# A nanobody against a WYL domain-containing protein

The surface that this nanobody covered was a stretch of beta strands bordered by loops, with hydrophobic side chains on the strands and charged ones nearby. It belonged to a WYL domain-containing protein from Pseudomonadota, and the sequence used may represent just one domain. Every structure and binding change described here was predicted by computation, and none was observed in an experiment.

Target sequence: MTAQLPCGAQDLLEAAIVQKRRLNLVCLNQADQQINYQHILPLDVFSREGVEWLSFMYADDHGGIRRVDINTAKILSFQAVDNRQPILQYQCS

Starting nanobody: QVQLVESGGGLVQPGRSLRLSCAASGYTIIFAYLAWYRQAPGKQRELVASIDFDGDTKYADSVKGRFTISRDNGKNTVYLQMNSLKPEDTAVYYCNVETKGYWGQGTQVTVSS

The two are predicted to dock like this:
């Protein structure tokens, strides 16, 4: 059984990648603790060994660039930071 | 320790130009979304200009065509070139790293005859 985002959410991540839109992203770590990432730049959505991943960059508190891969099944929400149309947002229910 | 230090403000006559600088230390700006804000006495602080890491810029309508934001990642500095200054541009100008809550101390710009 492959864990993946609900219907339509992968398309939203792909659109954000193509459009180079920064996102505010909320997800769970392995201990099911909520982690908030602000102003991330999504880079790629890919599958490896039956698991779907989102690769993204963000700046740490000193402006250092960090690259993170997360399992998309752990994503709770994301929305574009900018006000461009179309509005891009997702909330897991 | 993160510091943003604005400079380049002053008293100038209408129609003249000023260039503001904001030098960052303790924070590397290469991936930052950077902004200039201003606040005039008795008014709310307003966005003047912003620049993203890829060079994409936005301007308040009141300054379009007169002001230019730019960044020099090698000097870890963001700039605001202000041309054709008007009395209504009088304010304290602040630079800001969006979402991190880092602000400079502000630099006063006064445009008066």
């Amino acid at each position: 059984m492959t864990a993946q985002l609900p219907c339509g959410a992968q398309d939203l991540l792909e659109a954000a990648i193509v459009q180079k839109r920064r996102l505010n992203l909320v997800c769970l770590n392995q201990a099911d603790q909520q982690i908030n990432y602000q102003h991330i730049l999504p880079l790629d959505v890919f599958s490896r060994e039956g698991v779907e991943w989102l690769s993204f960059m963000y700046a740490d508190d000193h402006g250092g660039i960090r690259r993170v891969d997360i399992n998309t099944a752990k994503i709770l929400s994301f929305q574009a930071v900018d006000n461009r149309q179309p509005i891009l947002q997702y909330q897991c229910s | 320790q993160v510091q943003l230090v604005e400079s380049g403000g002053g008293l100038v006559q209408p129609g003249r130009s000023l260039r503001l600088s904001c030098a960052a230390s303790g924070y590397t700006i290469i991936f930052a979304y950077l902004a200039w804000y201003r606040q005039a006495p008795g008014k709310q602080r307003e966005l003047v200009a912003s620049i993203d890491f890829d060079g994409d810029t936005k301007y308040a309508d009141s300054v379009k065509g007169r002001f230019t934001i730019s960044r020099d990642n090698g000097k870890n500095t963001v700039y605001l070139q202000m041309n054709s200054l008007k009395p209504e541009d009088t304010a304290v100008y602040y630079c800001n790293v969006e979402t991190k809550g880092y602000w400079g101390q502000g630099t006063q710009v006064t445009v008066s005859s």

Residues are numbered sequentially along each chain, without an antibody numbering scheme. In the starting model, binder Phe31 in CDR1 lay against target Arg22 and a largely hydrophobic patch of Leu41, Met57, Tyr58, Ala59 and Ile65. In CDR2, Asp52 formed a salt bridge with target Arg22, while Phe53 rested on that arginine and Leu41. CDR1 and CDR3 also held the target's Asp61 to Gly63 segment.

Each mutant was built on the best design so far, called the template, and was compared with it.

## 1. G26R, Y33F and K100R

Combining G26R and Y33F in CDR1 with K100R in CDR3 was predicted to be very harmful. Binder Gly26 had grazed target His62, Tyr33 had leaned on target His39, and Lys100 had bonded to the target's Asp61 and Ala59 backbone. The mutant could not be placed reliably, and no single mutation could be blamed.

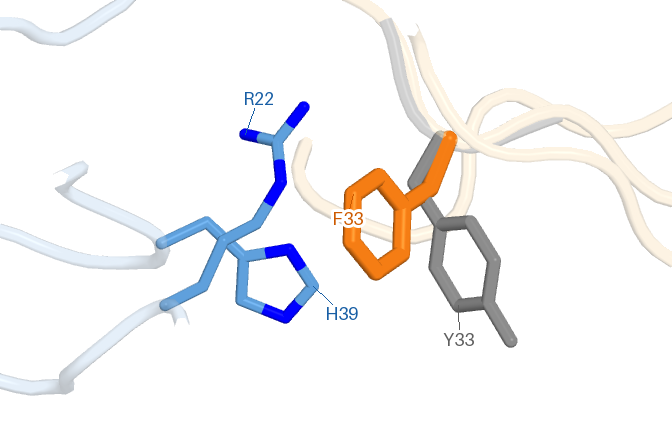
Y33F near target Arg22 and His39, with the mutant laid onto the earlier pose, the old side chain gray, the new one orange and target residues blue. The close-ups each come from a single predicted structure, whose polar contacts are dashed; the description keeps to bonds found in a majority of the models.

## 2. T28I

T28I in CDR1 ranked far worse. Binder Thr28 had shared a backbone hydrogen bond with target His62, and with isoleucine the pose became uncertain. Isoleucine has the same backbone groups, so that contact did not explain the loss.

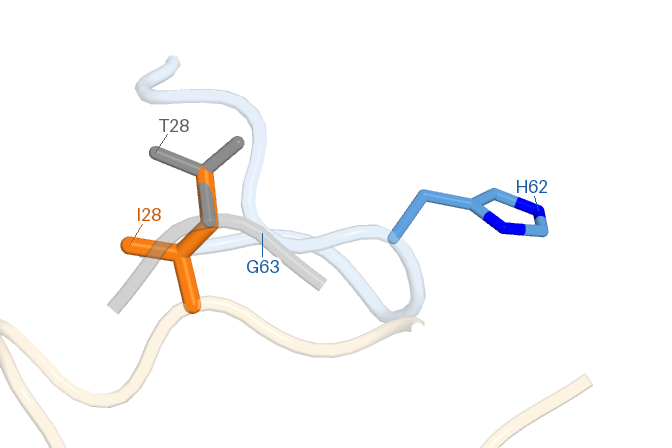
T28I beside target His62 and Gly63.

## 3. G26R, T28G and F31L

The CDR1 mutations G26R, T28G and F31L were together expected to reduce affinity. They altered both the residues near target His62 and the ring on the hydrophobic patch, and no dependable pose emerged. Glycine may have loosened the loop, but the effects could not be separated.

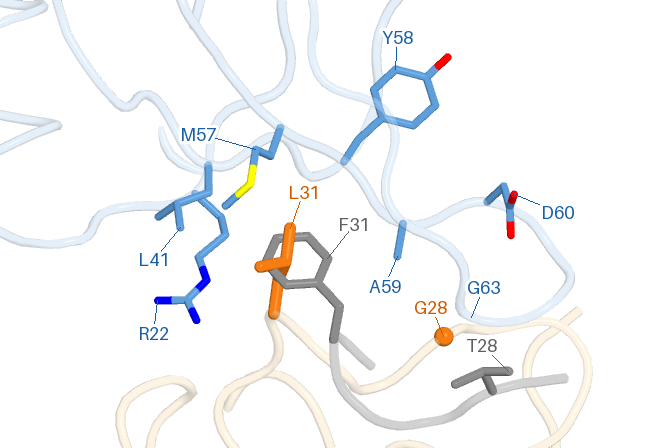
F31L and T28G with target Arg22, Leu41, Met57 to Asp60, and Gly63.

## 4. Y27M, Y33R and G101L

The mutant with Y27M and Y33R in CDR1 and G101L in CDR3 ranked better and became the template. The pose shifted. Binder Tyr27 had covered target Asp61 to Gly63, whereas Met27 just reached target His39. Binder position 33 went from resting on His39 to brushing target Arg22, and Leu101 met target Asp82, where glycine had made no lasting contact.

Elsewhere, hydrogen bonds to target His62 and Ala59 disappeared. In exchange, binder Asp54 paired with target Lys20, and binder Glu98 bonded to target Arg22 and His39. The gain probably reflected this whole rearrangement.

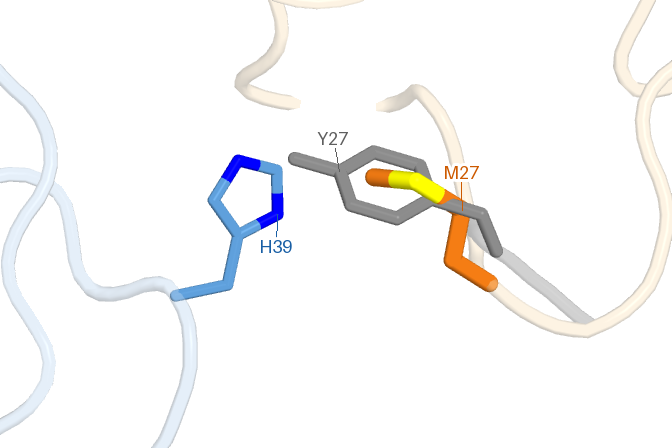
Y27M near target His39, with the old binder laid onto the new pose.

## 5. K100G

K100G in CDR3 was predicted to be helpful and was carried forward. Binder Lys100 had made a backbone hydrogen bond to target Asn83, which glycine only skimmed. However, binder Glu98 now settled against target His39, and binder Leu101 against target Val81. A more flexible backbone may have let these neighbours fit more closely.

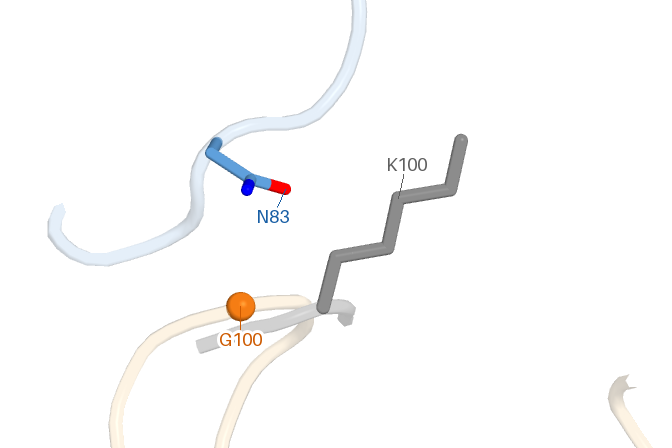
K100G beside target Asn83.

## 6. T99R

A large drop in affinity was predicted for T99R in CDR3. Binder Thr99 had bonded backbone to backbone with target Asn83 and lain against target Arg84. The mutant had no reliable placement, plausibly because it brought a bulky positive group next to another.

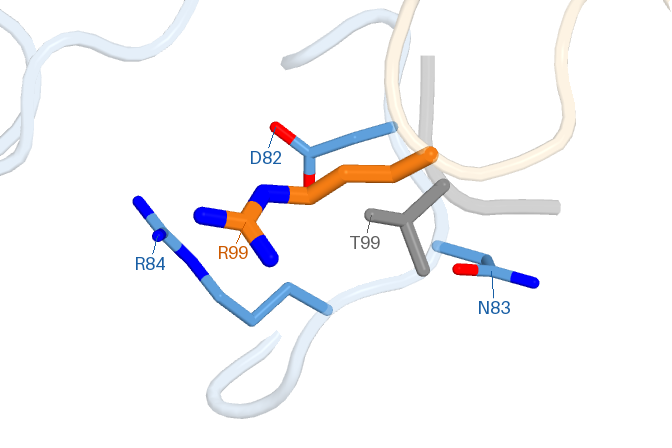
T99R with target Asp82, Asn83 and Arg84.

## 7. T99D

T99D, the opposite charge at that position, ranked worse. Binder Asp99 gained a salt bridge to target Arg84, but gave up the backbone bond to Asn83 and sat near the target's negative Asp82. Binder Arg33 also came close to target Arg22 and Arg84. These costs apparently outweighed the new ion pair.

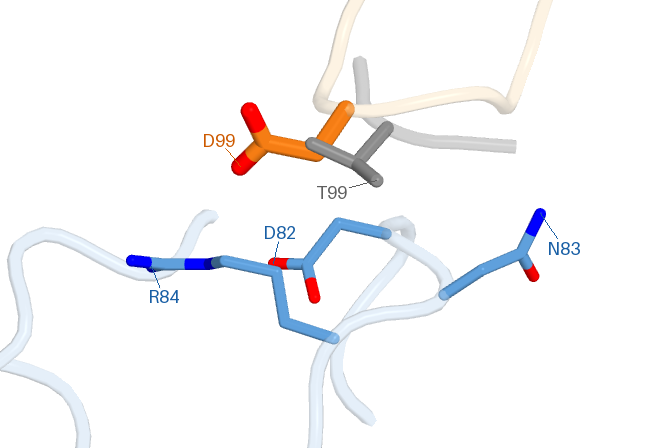
T99D with target Asp82, Asn83 and Arg84.

## 8. F31L and T99D

Pairing F31L with T99D was predicted to be harmless but no improvement, so the template stayed. Binder Leu31 kept the phenylalanine's contacts with target Met57, Tyr58 and Ile65, though not Leu41. Asp99 again paired with target Arg84, and the binder's Gly100 backbone now bonded to target Asn83. Comparison with the preceding mutant suggested that leucine offset the cost of the aspartate.

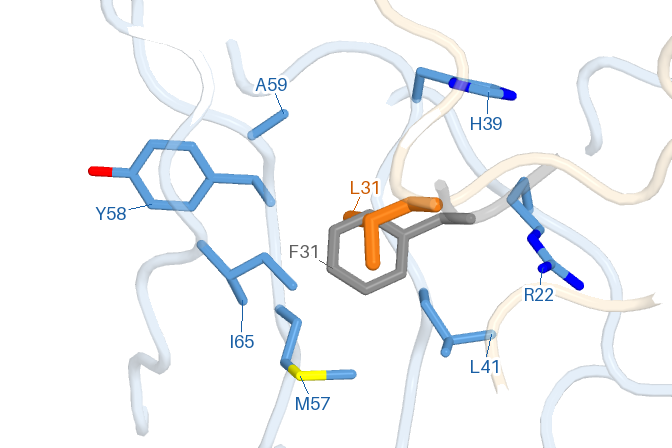
F31L among target Arg22, His39, Leu41, Met57, Tyr58, Ala59 and Ile65.

## 9. E98T

On its own, E98T in CDR3 ranked far worse. Binder Glu98, although near target Asp82, had supplied a salt bridge to Arg22, a hydrogen bond to His39 and contact with Val81. With threonine the pose was unresolved, suggesting that this template relied on the glutamate's reach or charge.

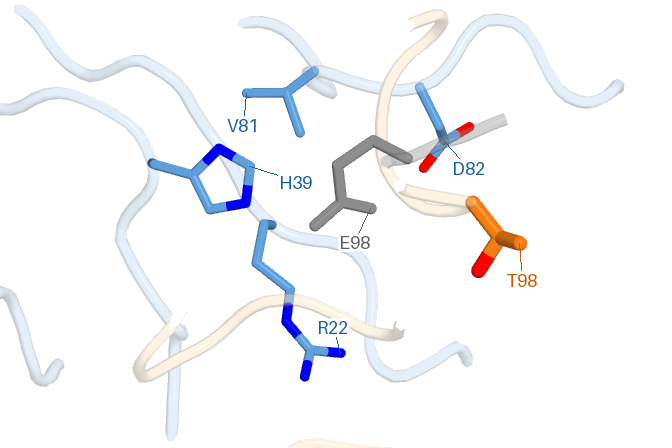
E98T with target Arg22, His39, Val81 and Asp82.

## 10. R33M

R33M in CDR1 was expected to reduce affinity. Both side chains made only glancing contact with target Arg22, and binder Phe31 gained packing against that residue. The contacts offered no clear reason for the decline.

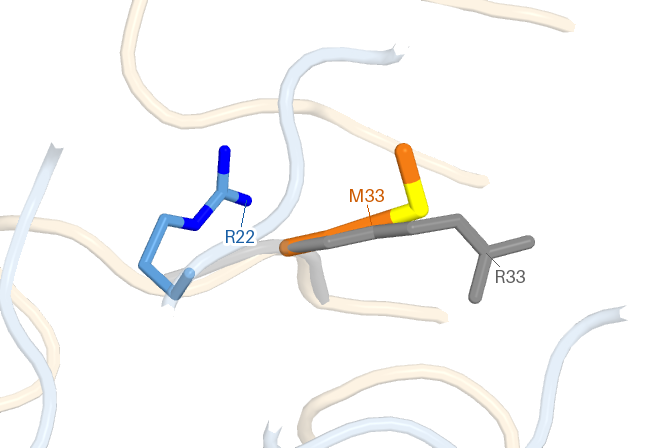
R33M beside target Arg22.

## 11. F31L and E98T

Together, F31L and E98T were expected to enhance affinity, and both entered the template. Binder Leu31 exchanged target Leu41 for Ala59 while keeping its backbone bond to target Arg22, and binder Phe53 reached target Met57. Thr98 retained the hydrogen bond to target His39, losing both the attraction to Arg22 and the repulsion from Asp82. CDR2 let go of target Lys20.

The same E98T had been very harmful in the prediction with binder Phe31. Perhaps the smaller leucine allowed a seating in which threonine sufficed.

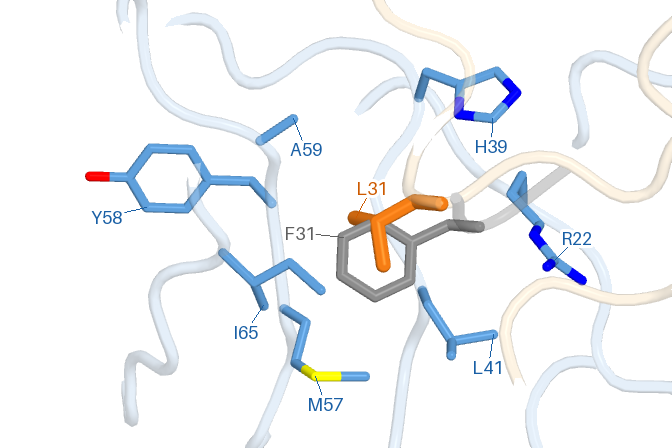
F31L with target Arg22, His39, Leu41, Met57 to Ala59, and Ile65.

## 12. T28I

On this newer template, T28I was predicted to be strongly harmful. Binder Thr28 had been at the fringe of target Ala59 and Gly63, and isoleucine pressed against Gly63. That added contact left the result unexplained, but isoleucine had now fared poorly on both templates.

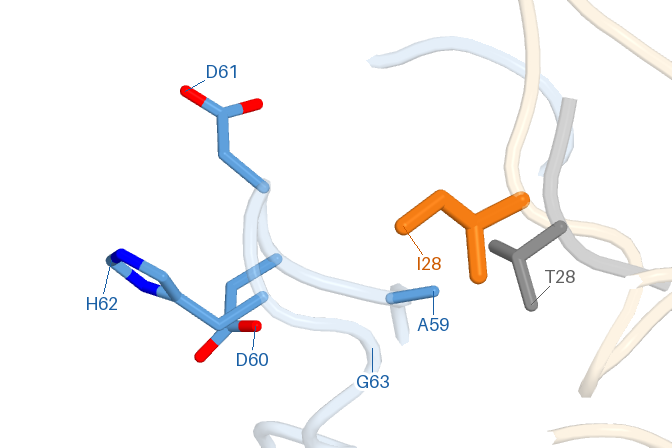
T28I alongside target Ala59 to Gly63.

## 13. R33K

R33K ranked far worse, despite preserving the charge. Binder Arg33 had been near the like charge of target Arg84, whereas lysine lightly touched target Arg22. Binder Leu31 lost target Ala59, and binder Thr99 lost its backbone bond to target Asn83. Arginine may therefore have supported the loops indirectly.

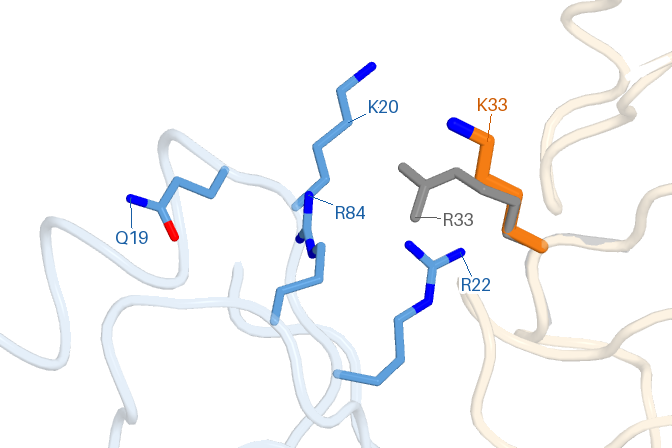
R33K with target Gln19, Lys20, Arg22 and Arg84.

## 14. T98R

Affinity was expected to fall sharply with T98R. Binder Thr98 had nestled against target His39 and hydrogen-bonded to it, while the mutant gave no trustworthy pose. Arginine was possibly too long for this spot, or repelled by target Arg22.

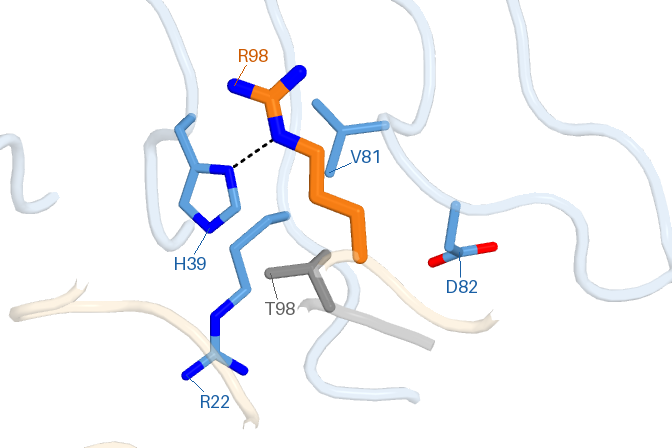
T98R with target Arg22, His39, Val81 and Asp82.

## 15. R33T

R33T was predicted to be very harmful. Threonine removed the positive charge near target Arg84 and scarcely reached target Arg22, and the same contacts with target Ala59 and Asn83 vanished as with lysine. Since methionine, lysine and threonine all ranked below arginine, its guanidinium group may have mattered in a way the target contacts did not reveal.

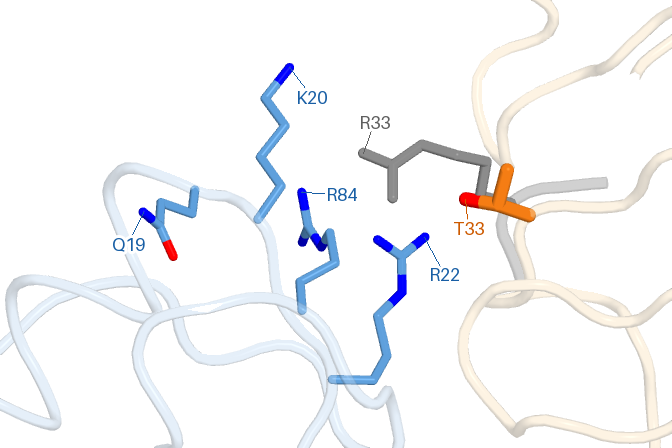
R33T with target Gln19, Lys20, Arg22 and Arg84.

## 16. F53V

With F53V in CDR2, the design ranked far worse. Binder Phe53 had covered target Leu41 and Met57, and the mutant could not be positioned with confidence. Valine, although hydrophobic, was probably too short to span that surface.

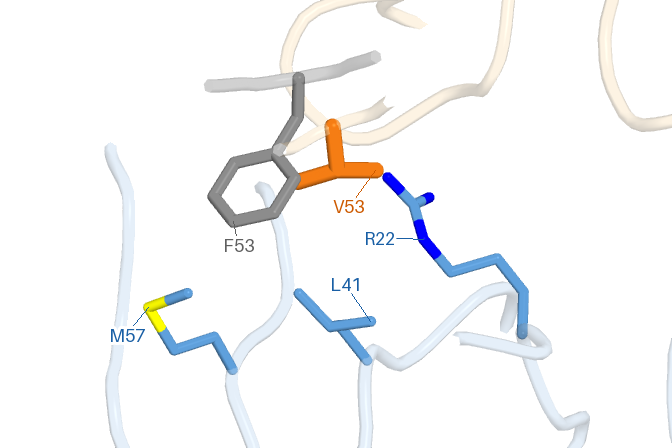
F53V facing target Arg22, Leu41 and Met57.

## 17. L101F

L101F in CDR3 was expected to reduce affinity greatly. Binder Leu101 had sat on target Val81, but phenylalanine lay against target Asn83 instead. Binder Thr99 lost its backbone bond to Asn83 and replaced Thr98 as the partner of target His39. The larger ring seemed to push CDR3 out of register.

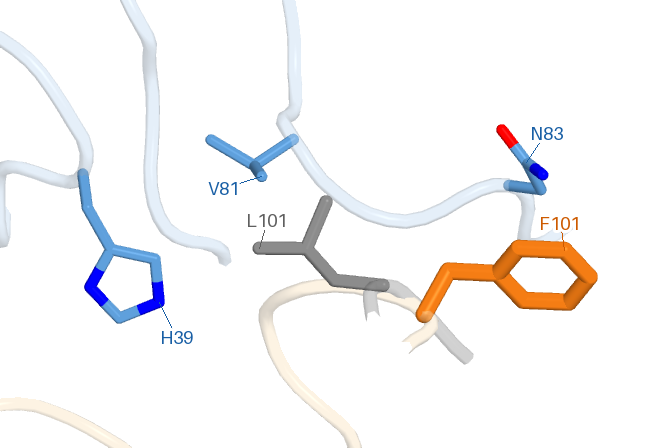
L101F with target His39, Val81 and Asn83.

## 18. T99D

Made on the template containing Leu31 and Thr98, T99D ranked better and was kept. Binder Asp99 added a salt bridge to target Arg84 and this time preserved the backbone bond to Asn83. It still lay near target Asp82, and binder Leu31 lost contact with target Ala59.

This design differed from mutant 8 only by E98T. Removing the neighbouring glutamate may have made a negative charge at binder position 99 easier to accommodate.

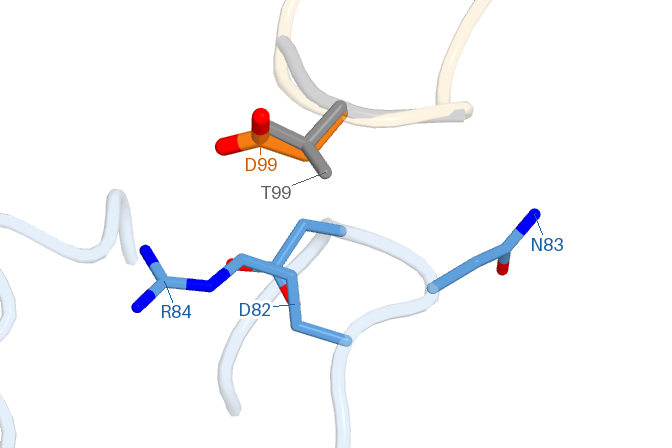
T99D beside target Asp82, Asn83 and Arg84.

## 19. A32D

A32D in CDR1 was predicted to be highly harmful. Binder Ala32 had hardly contacted target Arg22 and His39, whereas aspartate formed a salt bridge with the former and a hydrogen bond with the latter. Meanwhile, binder Thr98 lost its own bond to His39, and Phe53 traded target Met57 for Lys20. The new polar contacts apparently displaced more valuable ones.

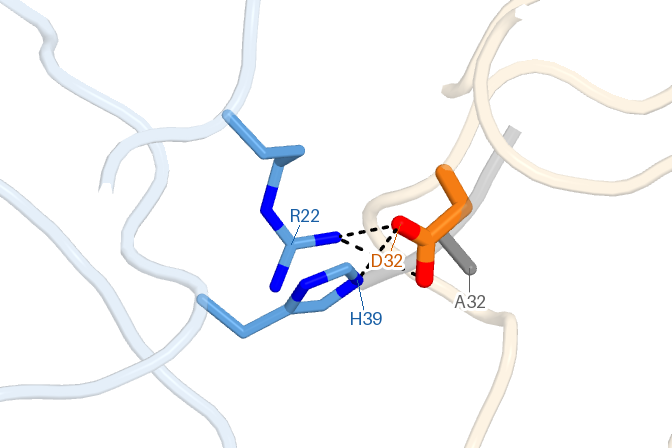
A32D with target Arg22 and His39.

## The final design and what the target favored

The best design was mutant 18, carrying Y27M, F31L, Y33R, E98T, T99D, K100G and G101L. It ranked far better than the starting nanobody, and its interface was modelled with confidence.

Final sequence: QVQLVESGGGLVQPGRSLRLSCAASGMTIILARLAWYRQAPGKQRELVASIDFDGDTKYADSVKGRFTISRDNGKNTVYLQMNSLKPEDTAVYYCNVTDGLYWGQGTQVTVSS

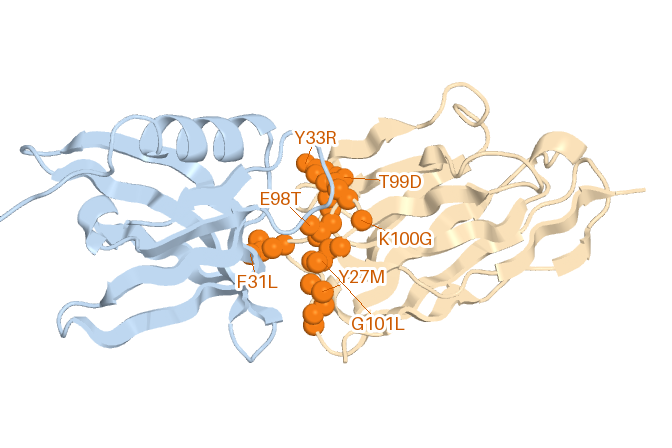
The whole final complex, with the target pale blue, the binder pale orange and the side chains that differ from the start as orange spheres.

The predictions favored hydrophobic cover for the target's strands. Binder Leu31 lay on target Met57, Tyr58 and Ile65, binder Ile30 on Ile65, and the large ring of binder Phe53 on target Leu41 and Met57. Beside this patch, target Arg22 was held by the binder's acidic Asp52 and the Leu31 backbone, and target His39 was met by binder Met27.

In CDR3, they favored a small hydrogen-bonding Thr98 at target His39, provided that Leu31 accompanied it. With both present, an acidic Asp99 could pair with target Arg84 and keep its backbone bond to Asn83. A flexible Gly100 and an aliphatic Leu101 on target Val81 completed that loop's contacts.

On the binder, the predictions argued against replacing Arg33, shrinking Phe53 to valine, or introducing arginine at 98 or 99, isoleucine at 28, aspartate at 32 or phenylalanine at 101. An added salt bridge was not enough by itself, and its predicted value depended on the neighbouring residues and on which other contacts survived.